# Pairing a minibinder with a strand of carbamoyl-phosphate synthase

A cysteine sits between a leucine and an isoleucine on one face of a β-strand, making a small hydrophobic strip. It belongs to our target, an Actinomycetes protein annotated as a carbamoyl-phosphate synthase L chain, ATP binding domain.

Target sequence: MAVYAYEDRNSLHRSKADESYQIGEIGHPVRAYLSVDQIVETARRAGADAIYPGYGFLSENPELARACAAAGITFVGPGAEVLELTGNKSRAVAAAREAGLPVLTSSAPSDSVDELVSAAASLRFPLFVKAVAGGGGRGMRRVGDSAALPEAIEVASREAESAFGDPTVYLEQAVLRPRHIEVQILADTRGNVIHLYERDCSVQRRHQKVIELAPAPNLPAELRDRMCADAVAFARHIGYSCAGTVEFLLDQRGEYVFIEMNPRIQVEHTVTEEITDVDLVSSQLRIAAGEALDDLGLEQETVHPHGAALQCRITTEDPANGFRPDTGRISALRTPAAPASGWTAAPTSAPRSAPTSIPCWSS

Starting minibinder: DSSEALEEVRRIIERFLESVVPDEDLRARISEAVKEVLRSIRGRVKSVEVEEPGAFSLRVEQEDDGSYLITLRVGEDFDAR

The two are predicted to dock like this:
């Protein structure tokens, strides 16, 4: 069954070797992405016991997790409440603060220059003045010191009003030239949480230059221990289960802040598997089947990094032509060791005879 | 264009090796394997693996979307701090 993530002709053409179904209407890519009911119904018709969303956009969708539960199909991932919390950046940061993690310091939003200048007294420069209505780097202005702040606020507020119809801005402490450090979490449904150490994902995220490293180079052991412990504390605090990644920004002074949790497996998980010898995909499946970390033979004290790994993705052709929407490929993965040893062809390179239209399988 | 991207990847891998592999001779062997792998990408080979058991493994696989995934693993014989 094919999932039309954005009218990708390659996905349609490649479905001729596999059983494929179109989800949604052709020409309406958003509708094709968002048919949770069609995905669950197709899995039910196929007799699937579980849906494995992988790292696709539906992996973070609490409505898919709810629809699976309502249909008696296992969703391989955290519960819907956890997905809602982690998908809301404000709630995730609040939960991190409650769990004792360092978080970015910011002011309350305001359209008053005086209020924001007063709020800056408890902040360290440099700061960003950010538009509440902005996003993706739009509506931001960096300010180096307090003398420049009042004018920067006025300018940013006028720009926000002009661009977004909302002059409201807030102040946020800048983390300059940060390292992006993320910690791999694995948790069972019984409240046990371990970490599998960190990845460094600081190098540019472009189709041509995505670099992931494990462990993070030149990370002091004490800092690694604190960041990993904080990631476990956060995951435990929110009742996390399955695989996930807690992301931090680390500055050159060794100070770090929580920024988000990705409540899913990530494409870069393989570098973590290389240095820990833990099969994350099979672990997710066994946890979803009700196994505890003990049943997997996983205890924090027995997980050790060995060596180092780097993964790099290179696009040598037109990125638009080589870009595939995350439509997912479904394989019958029934072995705990599937990615590491049990498969001569990775699911992404497997013969096209495997049905791949939605994230599901019968185990 | 693709030459520039591959050269930048080579430099990034070299910096990584300097940070995790103190043995100069091993770094040189891995660096040579990386050059061979990057030549294979230019030749559009779908997969290549270069391995020195106990020291490193380097592999490249072409993904379904036409991109190449390079995975380098170095062994545990060096001091990781």
């Amino acid at each position: 069954m094919a999932v039309y993530a954005y009218e990708d002709r390659n996905s349609l053409h490649r479905s001729k070797a596999d059983e494929s179904y179109q989800i949604g209407e052709i020409g309406h890519p958003v509708r094709a992405y968002l048919s949770v009911d069609q995905i669950v119904e197709t899995a039910r018709r196929a007799g699937a016991d579980a849906i494995y969303p992988g790292y696709g956009f539906l992996s973070e969708n609490p409505e898919l997790a709810r629809a699976c539960a309502a249909a008696g199909i296992t969703f391989v991932g955290p519960g819907a409440e956890v997905l809602e919390l982690t998908g809301n950046k404000s709630r995730a940061v609040a939960a991190a603060r409650e769990a004792g993690l360092p978080v970015l310091t910011s002011s309350a939003p305001s359209d008053s220059v005086d209020e924001l200048v007063s709020a800056a007294a408890s902040l360290r420069f440099p700061l960003f003045v950010k538009a509440v209505a902005g996003g993706g780097g739009r509506g931001m202005r960096r300010v180096g010191d307090s003398a420049a702040l009042p004018e920067a606020i006025e300018v940013a507020s006028r720009e926000a009003e002009s661009a977004f119809g909302d002059p409201t801005v807030y102040l946020e402490q800048a983390v300059l030239r940060p390292r992006h450090i993320e910690v791999q979490i694995l948790a069972d449904t019984r409240g046990n949480v371990i970490h599998l150490y960190e990845r460094d994902c600081s190098v540019q995220r472009r189709h041509q230059k995505v670099i992931e490293l494990a462990p993070a180079p030149n990370l002091p052991a004490e800092l690694r221990d604190r960041m990993c412990a904080d990631a476990v504390a956060f995951a435990r605090h929110i009742g996390y289960s399955c695989a996930g990644t807690v992301e931090f920004l680390l500055d050159q002074r060794g100070e770090y802040v929580f920024i988000e949790m990705n409540p899913r497996i990530q494409v870069e998980h393989t570098v973590t598997e290389e240095i820990t010898d833990v099969d994350l995909v099979s672990s997710q499946l066994r946890i979803a089947a009700g196994e505890a970390l003990d049943d997997l033979g996983l205890e924090q004290e027995t997980v050790h990094p060995h060596g180092a790994a780097l993964q790099c993705r290179i696009t040598t052709e037109d990125p638009a032509n080589g870009f595939r929407p995350d439509t997912g490929r479904i394989s019958a993965l029934r072995t705990p060791a599937a990615p590491a040893s049990g498969w001569t062809a990775a699911p992404t390179s497997a013969p096209r005879s495997a049905p791949t239209s939605i994230p599901c399988w019968s185990s | 264009d693709s030459s520039e991207a591959l050269e930048e990847v080579r430099r990034i891998i070299e910096r990584f090796l300097e940070s995790v592999v103190p043995d100069e001779d091993l770094r040189a062997r891995i660096s040579e394997a990386v050059k061979e792998v990057l030549r294979s990408i230019r030749g559009r080979v779908k997969s290549v693996e270069v391995e020195e058991p106990g020291a490193f493994s380097l592999r490249v696989e072409q993904e379904d979307d036409g991109s190449y995934l390079i995975t380098l693993r170095v062994g545990e014989d060096f001091d990781a701090r």

All structures and outcomes here are model predictions, and none comes from an experiment.

The binder's third strand pairs, backbone to backbone, with the target strand around that cysteine, Cys312, while its first helix covers the strip. Positions up to 81 below belong to the binder, and higher numbers to the target. Each mutant is built from and compared with the reference, the best design so far.

## Leu6→Gly and Leu72→Phe

Is there any predicted binding benefit from these substitutions?

Result: None. They are a large predicted liability.

Helix residue Leu6 rests against target Ile314. Glycine gives up that contact, and Val9 loses it too. Strand residue Phe72 keeps the backbone bond to target Leu310 and adds packing there, apparently without compensating.

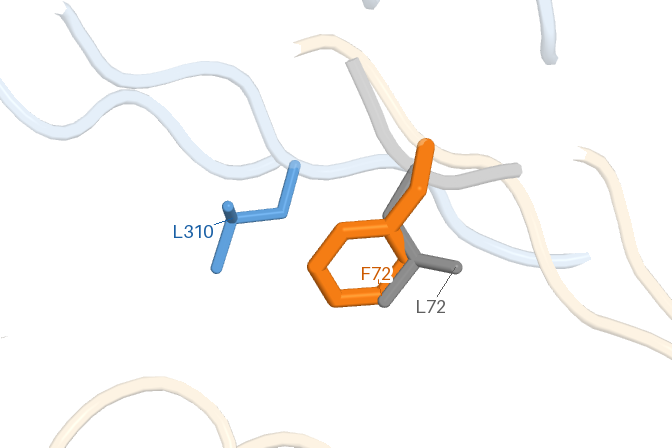
Leu72→Phe beside target Leu310, with poses overlaid, the old side chain gray, the new one orange and the target blue. Each close-up shows one of several predicted models, with close polar atoms joined by dashes; only those that persist from model to model count as bonds in the text.

## Val74→Ser and Arg81→Trp

True or false: this pair boosts predicted affinity.

Result: False; predicted affinity falls sharply.

Terminal Trp81 reaches a broad target patch, including Tyr197, Pro215 and His306. Ser74 stays paired with target Ala308 but makes a hydrophobic strand position polar, and Ser67 loses its hydrogen bond to target Arg313. Extra contacts need not mean a better design.

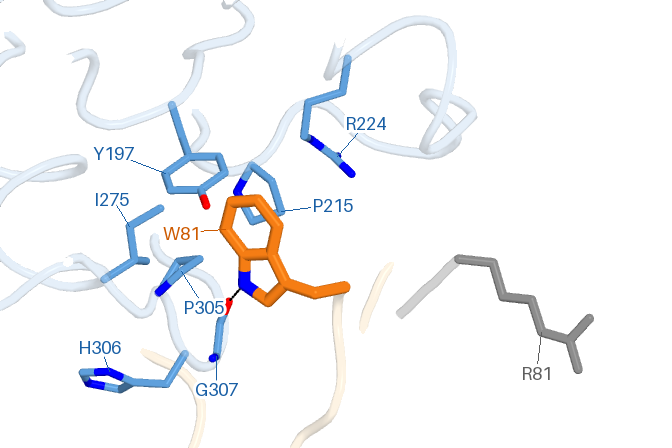
Arg81→Trp among target residues including Tyr197, Pro215, Arg224 and His306.

## Leu72→Phe and Arg73→Tyr

What do these strand substitutions do to predicted affinity?

Result: They reduce it.

Tyr73 lies against target Glu274 and hydrogen-bonds to His306, but cannot replace arginine's salt bridge to Glu274. Phe72 retains its backbone bond, while the shifted helix loses some hydrophobic packing.

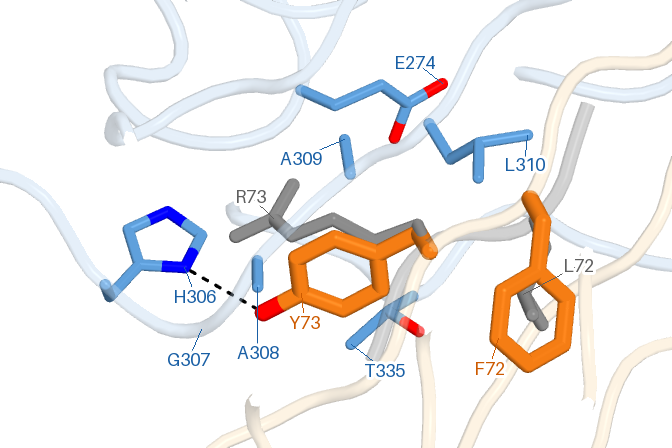
Arg73→Tyr and Leu72→Phe near target Glu274, His306 and Leu310.

## Glu8→Asp and Asp64→Pro

Does modelled binding benefit from this pair?

Result: No predicted benefit, and no harm.

Asp8, on the helix, gains a salt bridge to target Arg205, while Phe78 leaves target Gly307. Loop position 64 has no lasting contact before or after. The starting design remains the reference.

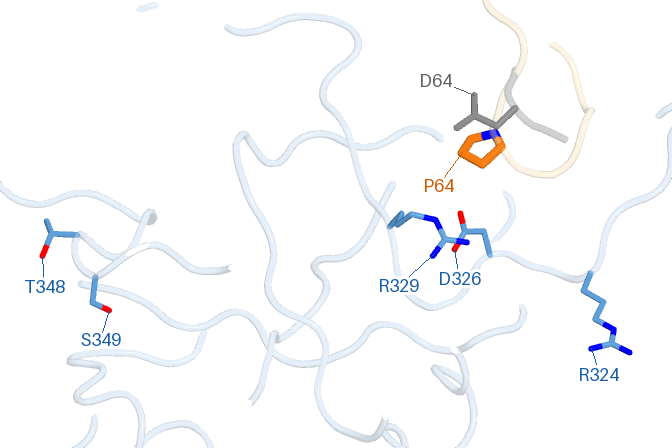
Asp64→Pro with target Arg324, Asp326 and Arg329.

## Glu8→Arg and Arg73→Pro

True or false: these substitutions strengthen predicted binding.

Result: False; predicted binding weakens.

Arg8 finds no stable partner. Pro73 still touches target Glu274 but loses arginine's salt bridge and hydrogen bonds, and Glu63's bridge to target Arg313 also goes. Proline, lacking a backbone NH, may suit this strand poorly.

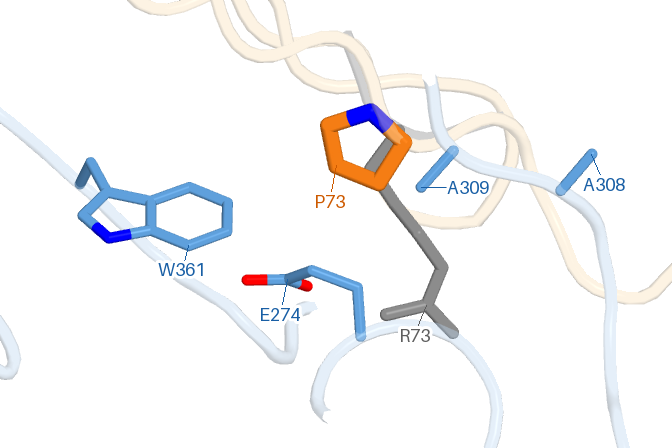
Arg73→Pro near target Glu274, Ala308 and Ala309.

## Phe16→Leu and Tyr68→Ile

What happens to computed affinity with this pair?

Result: It drops.

Helix residue Phe16 spans target Leu213, Ala308, Ala309 and Leu310, whereas the smaller leucine meets Ile211 and Leu310. Ile68 keeps its strand pairing but moves its packing from target Thr316 to Ile314. The binder adopts a different pose, and either substitution could be responsible.

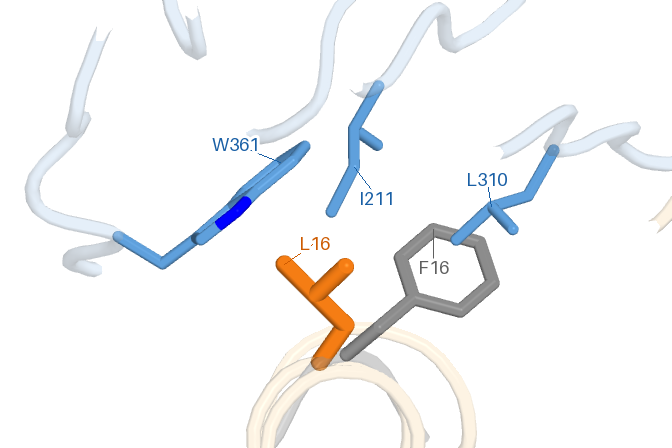
Phe16→Leu with target Ile211, Leu310 and Trp361.

## Leu6→Arg and Ile70→Thr

Is any binding benefit expected here?

Result: None. The model predicts a severe liability.

Leu6 and strand residue Ile70 both lean on target Ile314 in the reference. The mutant cannot be placed reliably, plausibly because charged and polar side chains are costly to bury there.

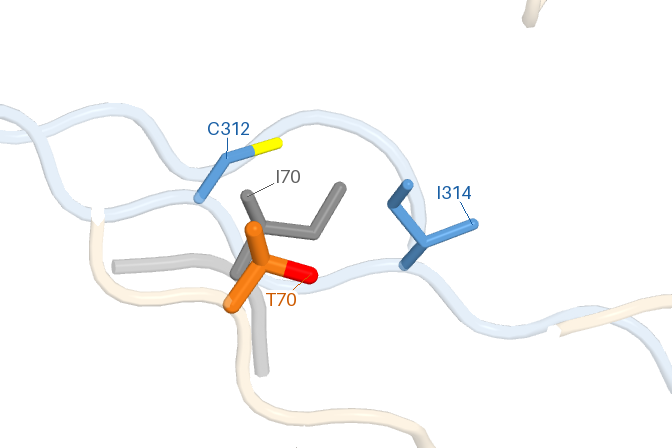
Ile70→Thr, overlaid on the reference pose, beside target Cys312 and Ile314.

## Phe16→Val and Ile70→Arg

True or false: this pair raises modelled affinity.

Result: False; modelled affinity plunges.

No dependable pose emerges, so the new contacts are unknown. Valine probably cannot match Phe16's reach, and arginine would bring a charge to the hydrophobic strip.

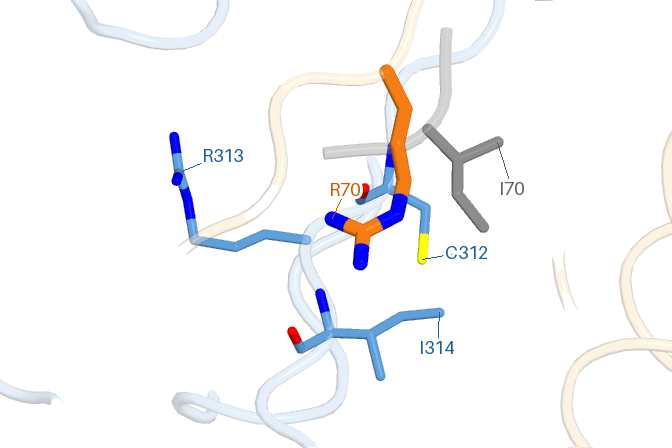
Ile70→Arg, overlaid on the reference pose, beside target Cys312, Arg313 and Ile314.

## Ser2→Phe and Ile70→Val

What do these substitutions do to predicted affinity?

Result: They raise it, and both enter the new reference.

At the helix's start, Ser2 only grazes target Thr316, whereas Phe2 settles against Ile314 and Thr316. Val70 preserves the backbone bond and nestles against target Cys312 as well as Ile314. Better hydrophobic coverage may explain the gain, though neither substitution is tested alone.

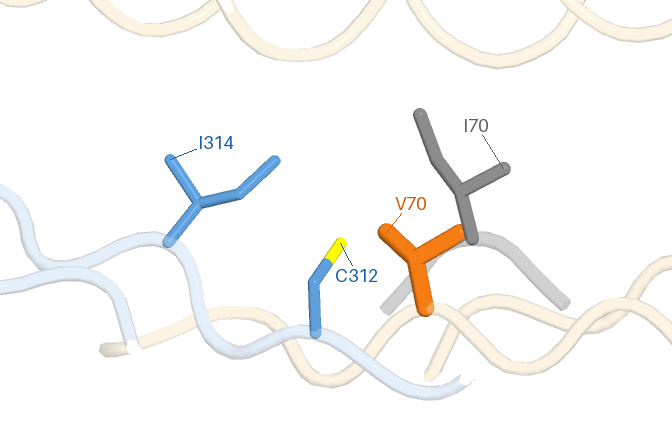
Ile70→Val beside target Cys312 and Ile314.

## Phe2→Gln and Arg73→Lys

Does this pair offer a predicted binding benefit?

Result: Neither benefit nor harm is predicted, so the reference stays.

Gln2 surrenders phenylalanine's packing. Lys73 loses the salt bridge but keeps a hydrogen bond to target Glu274's backbone and gains one to His306. The effects may cancel, or neither lost contact may be essential.

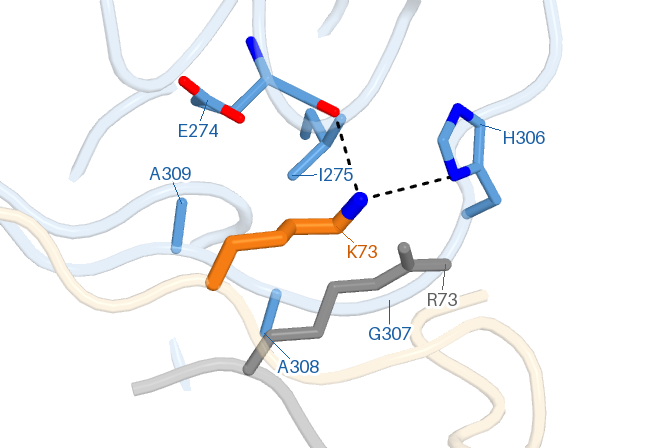
Arg73→Lys near target Glu274, His306 and Gly307.

## Arg44→Met and Gly75→Ala

True or false: these loop substitutions boost computed affinity.

Result: False; computed affinity falls a long way.

Met44 loses arginine's faint contact with target Thr316 and Asp318, and position 75 skims Gly307 either way. The pose shifts, but these contacts do not explain so large a loss.

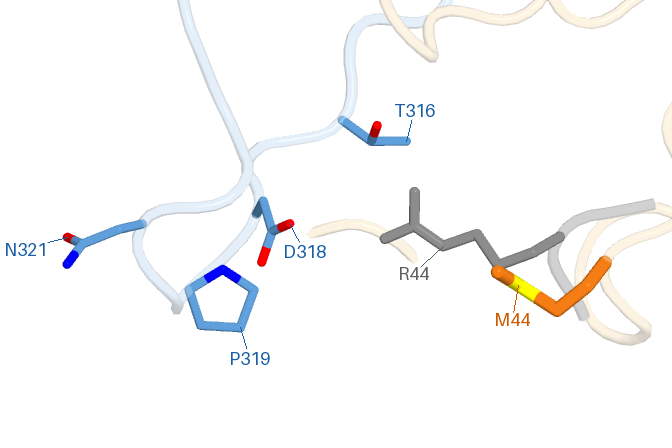
Arg44→Met with target Thr316, Asp318, Pro319 and Asn321.

## Arg59→Ala and Asp65→Leu

How does predicted affinity respond to this pair?

Result: It drops steeply.

Alanine removes the second strand's salt bridge to target Glu274, while leucine replaces a loop aspartate with no regular target partner. The mutant's placement is uncertain. The missing bridge is a plausible cause, but a disturbed loop could matter too.

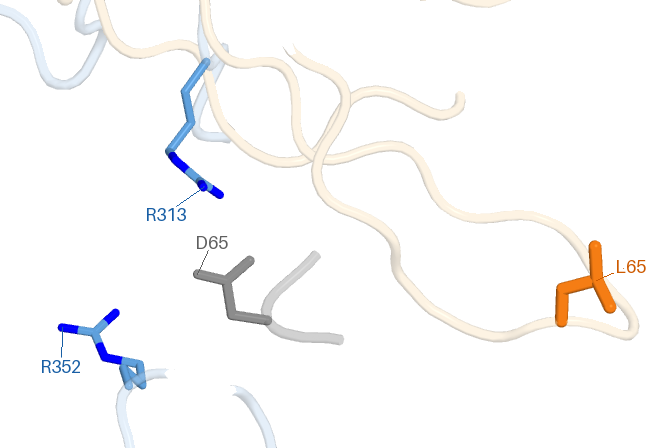
Asp65→Leu, overlaid on the reference pose, with target Arg313 and Arg352.

## Leu6→Gln and Leu38→His

Is there any modelled binding benefit from this pair?

Result: None. It is a major predicted liability.

Gln6 only brushes target Ile314, where leucine sat snugly, and position 38 on the second helix loses its light touch on the same residue. Polar replacements probably weaken this hydrophobic cluster.

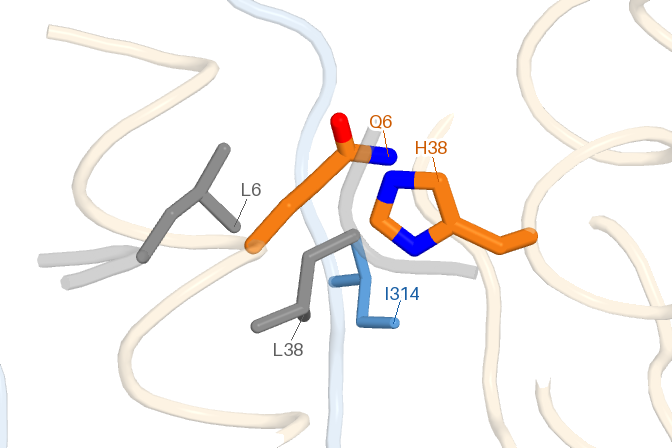
Leu6→Gln and Leu38→His around target Ile314.

## Ser19→Asn and Thr71→Asn

True or false: these asparagines improve predicted affinity.

Result: False; predicted affinity stays about level, and the reference stands.

Helix position 19 remains at the fringe of target Pro217 and Asn218. Strand residue Asn71 preserves threonine's hydrogen bond to target Gln311 and adds packing, perhaps offsetting contacts lost by Val70 and Glu76.

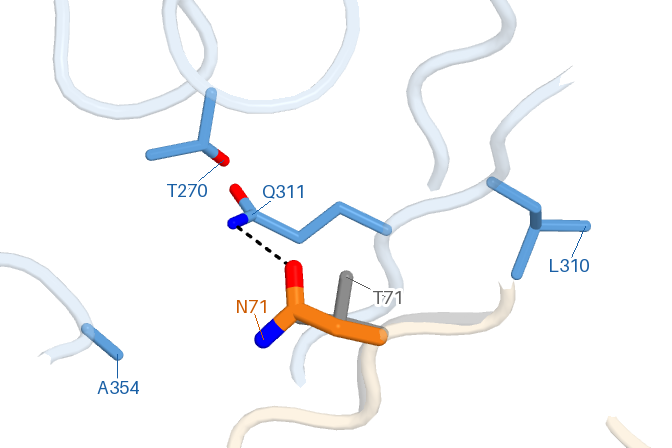
Thr71→Asn near target Thr270, Leu310 and Gln311.

## Glu8→Asp and Asp79→Leu

What does this pair do to predicted affinity?

Result: It raises it, and both substitutions are kept.

Neither position previously holds a lasting contact. Now Asp8 forms a salt bridge with target Lys209, and loop residue Leu79 covers Gly307 and Ala308. Thr71 gains packing, while Phe16 and Val20 withdraw from Ala308. Asp8 brought no gain alongside Pro64, which hints at a role for Leu79 without isolating it.

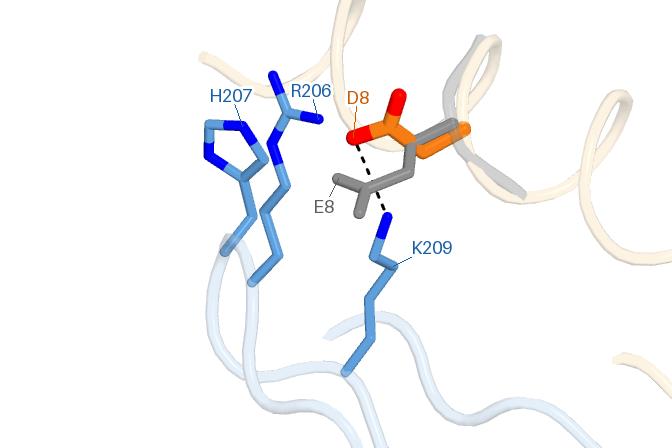
Glu8→Asp near target Arg206, His207 and Lys209.

## The resulting design

The best design carries Ser2→Phe, Glu8→Asp, Ile70→Val and Asp79→Leu. It is predicted to be far better than the start, with a confidently modelled interface.

Final sequence: DFSEALEDVRRIIERFLESVVPDEDLRARISEAVKEVLRSIRGRVKSVEVEEPGAFSLRVEQEDDGSYLVTLRVGEDFLAR

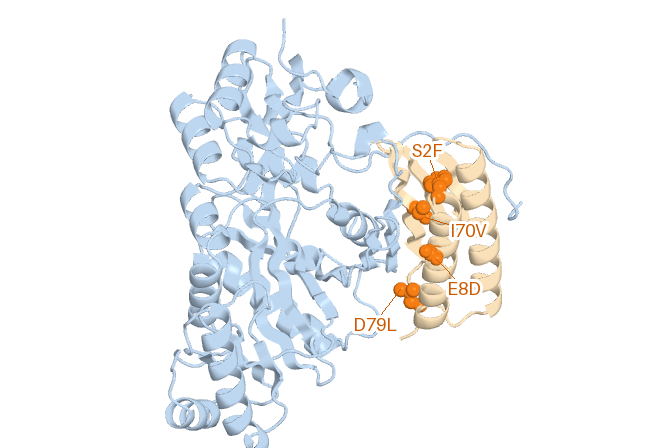
The final complex, with the target pale blue, the binder pale orange and substituted side chains as orange spheres.

## What this target wants

The predictions favor a binder strand whose positions 68, 70, 72 and 74 pair with the target backbone from Ile314 to Ala308. Hydrophobic side chains cover the strip: Leu6 and Val9 at Ile314, Ile13 and a bulky Phe16 at Leu310, and valine or isoleucine at position 70. Phe2 and Leu79 extend that cover at either end.

Around this core, the favored designs match charges, with Arg59 facing target Glu274, Glu63 facing Arg313 and Asp8 facing Lys209. Position 73 appears to suit arginine or lysine, and position 71 a hydrogen-bonding partner for target Gln311.

Because substitutions come in pairs, single-position lessons remain inferences. Still, the predictions argue against glycine or polar residues at 6, polar residues at 70 or 74, smaller side chains at 16, and tyrosine or proline at 73. They also favor leaving Arg44, Arg59 and Gly75 alone.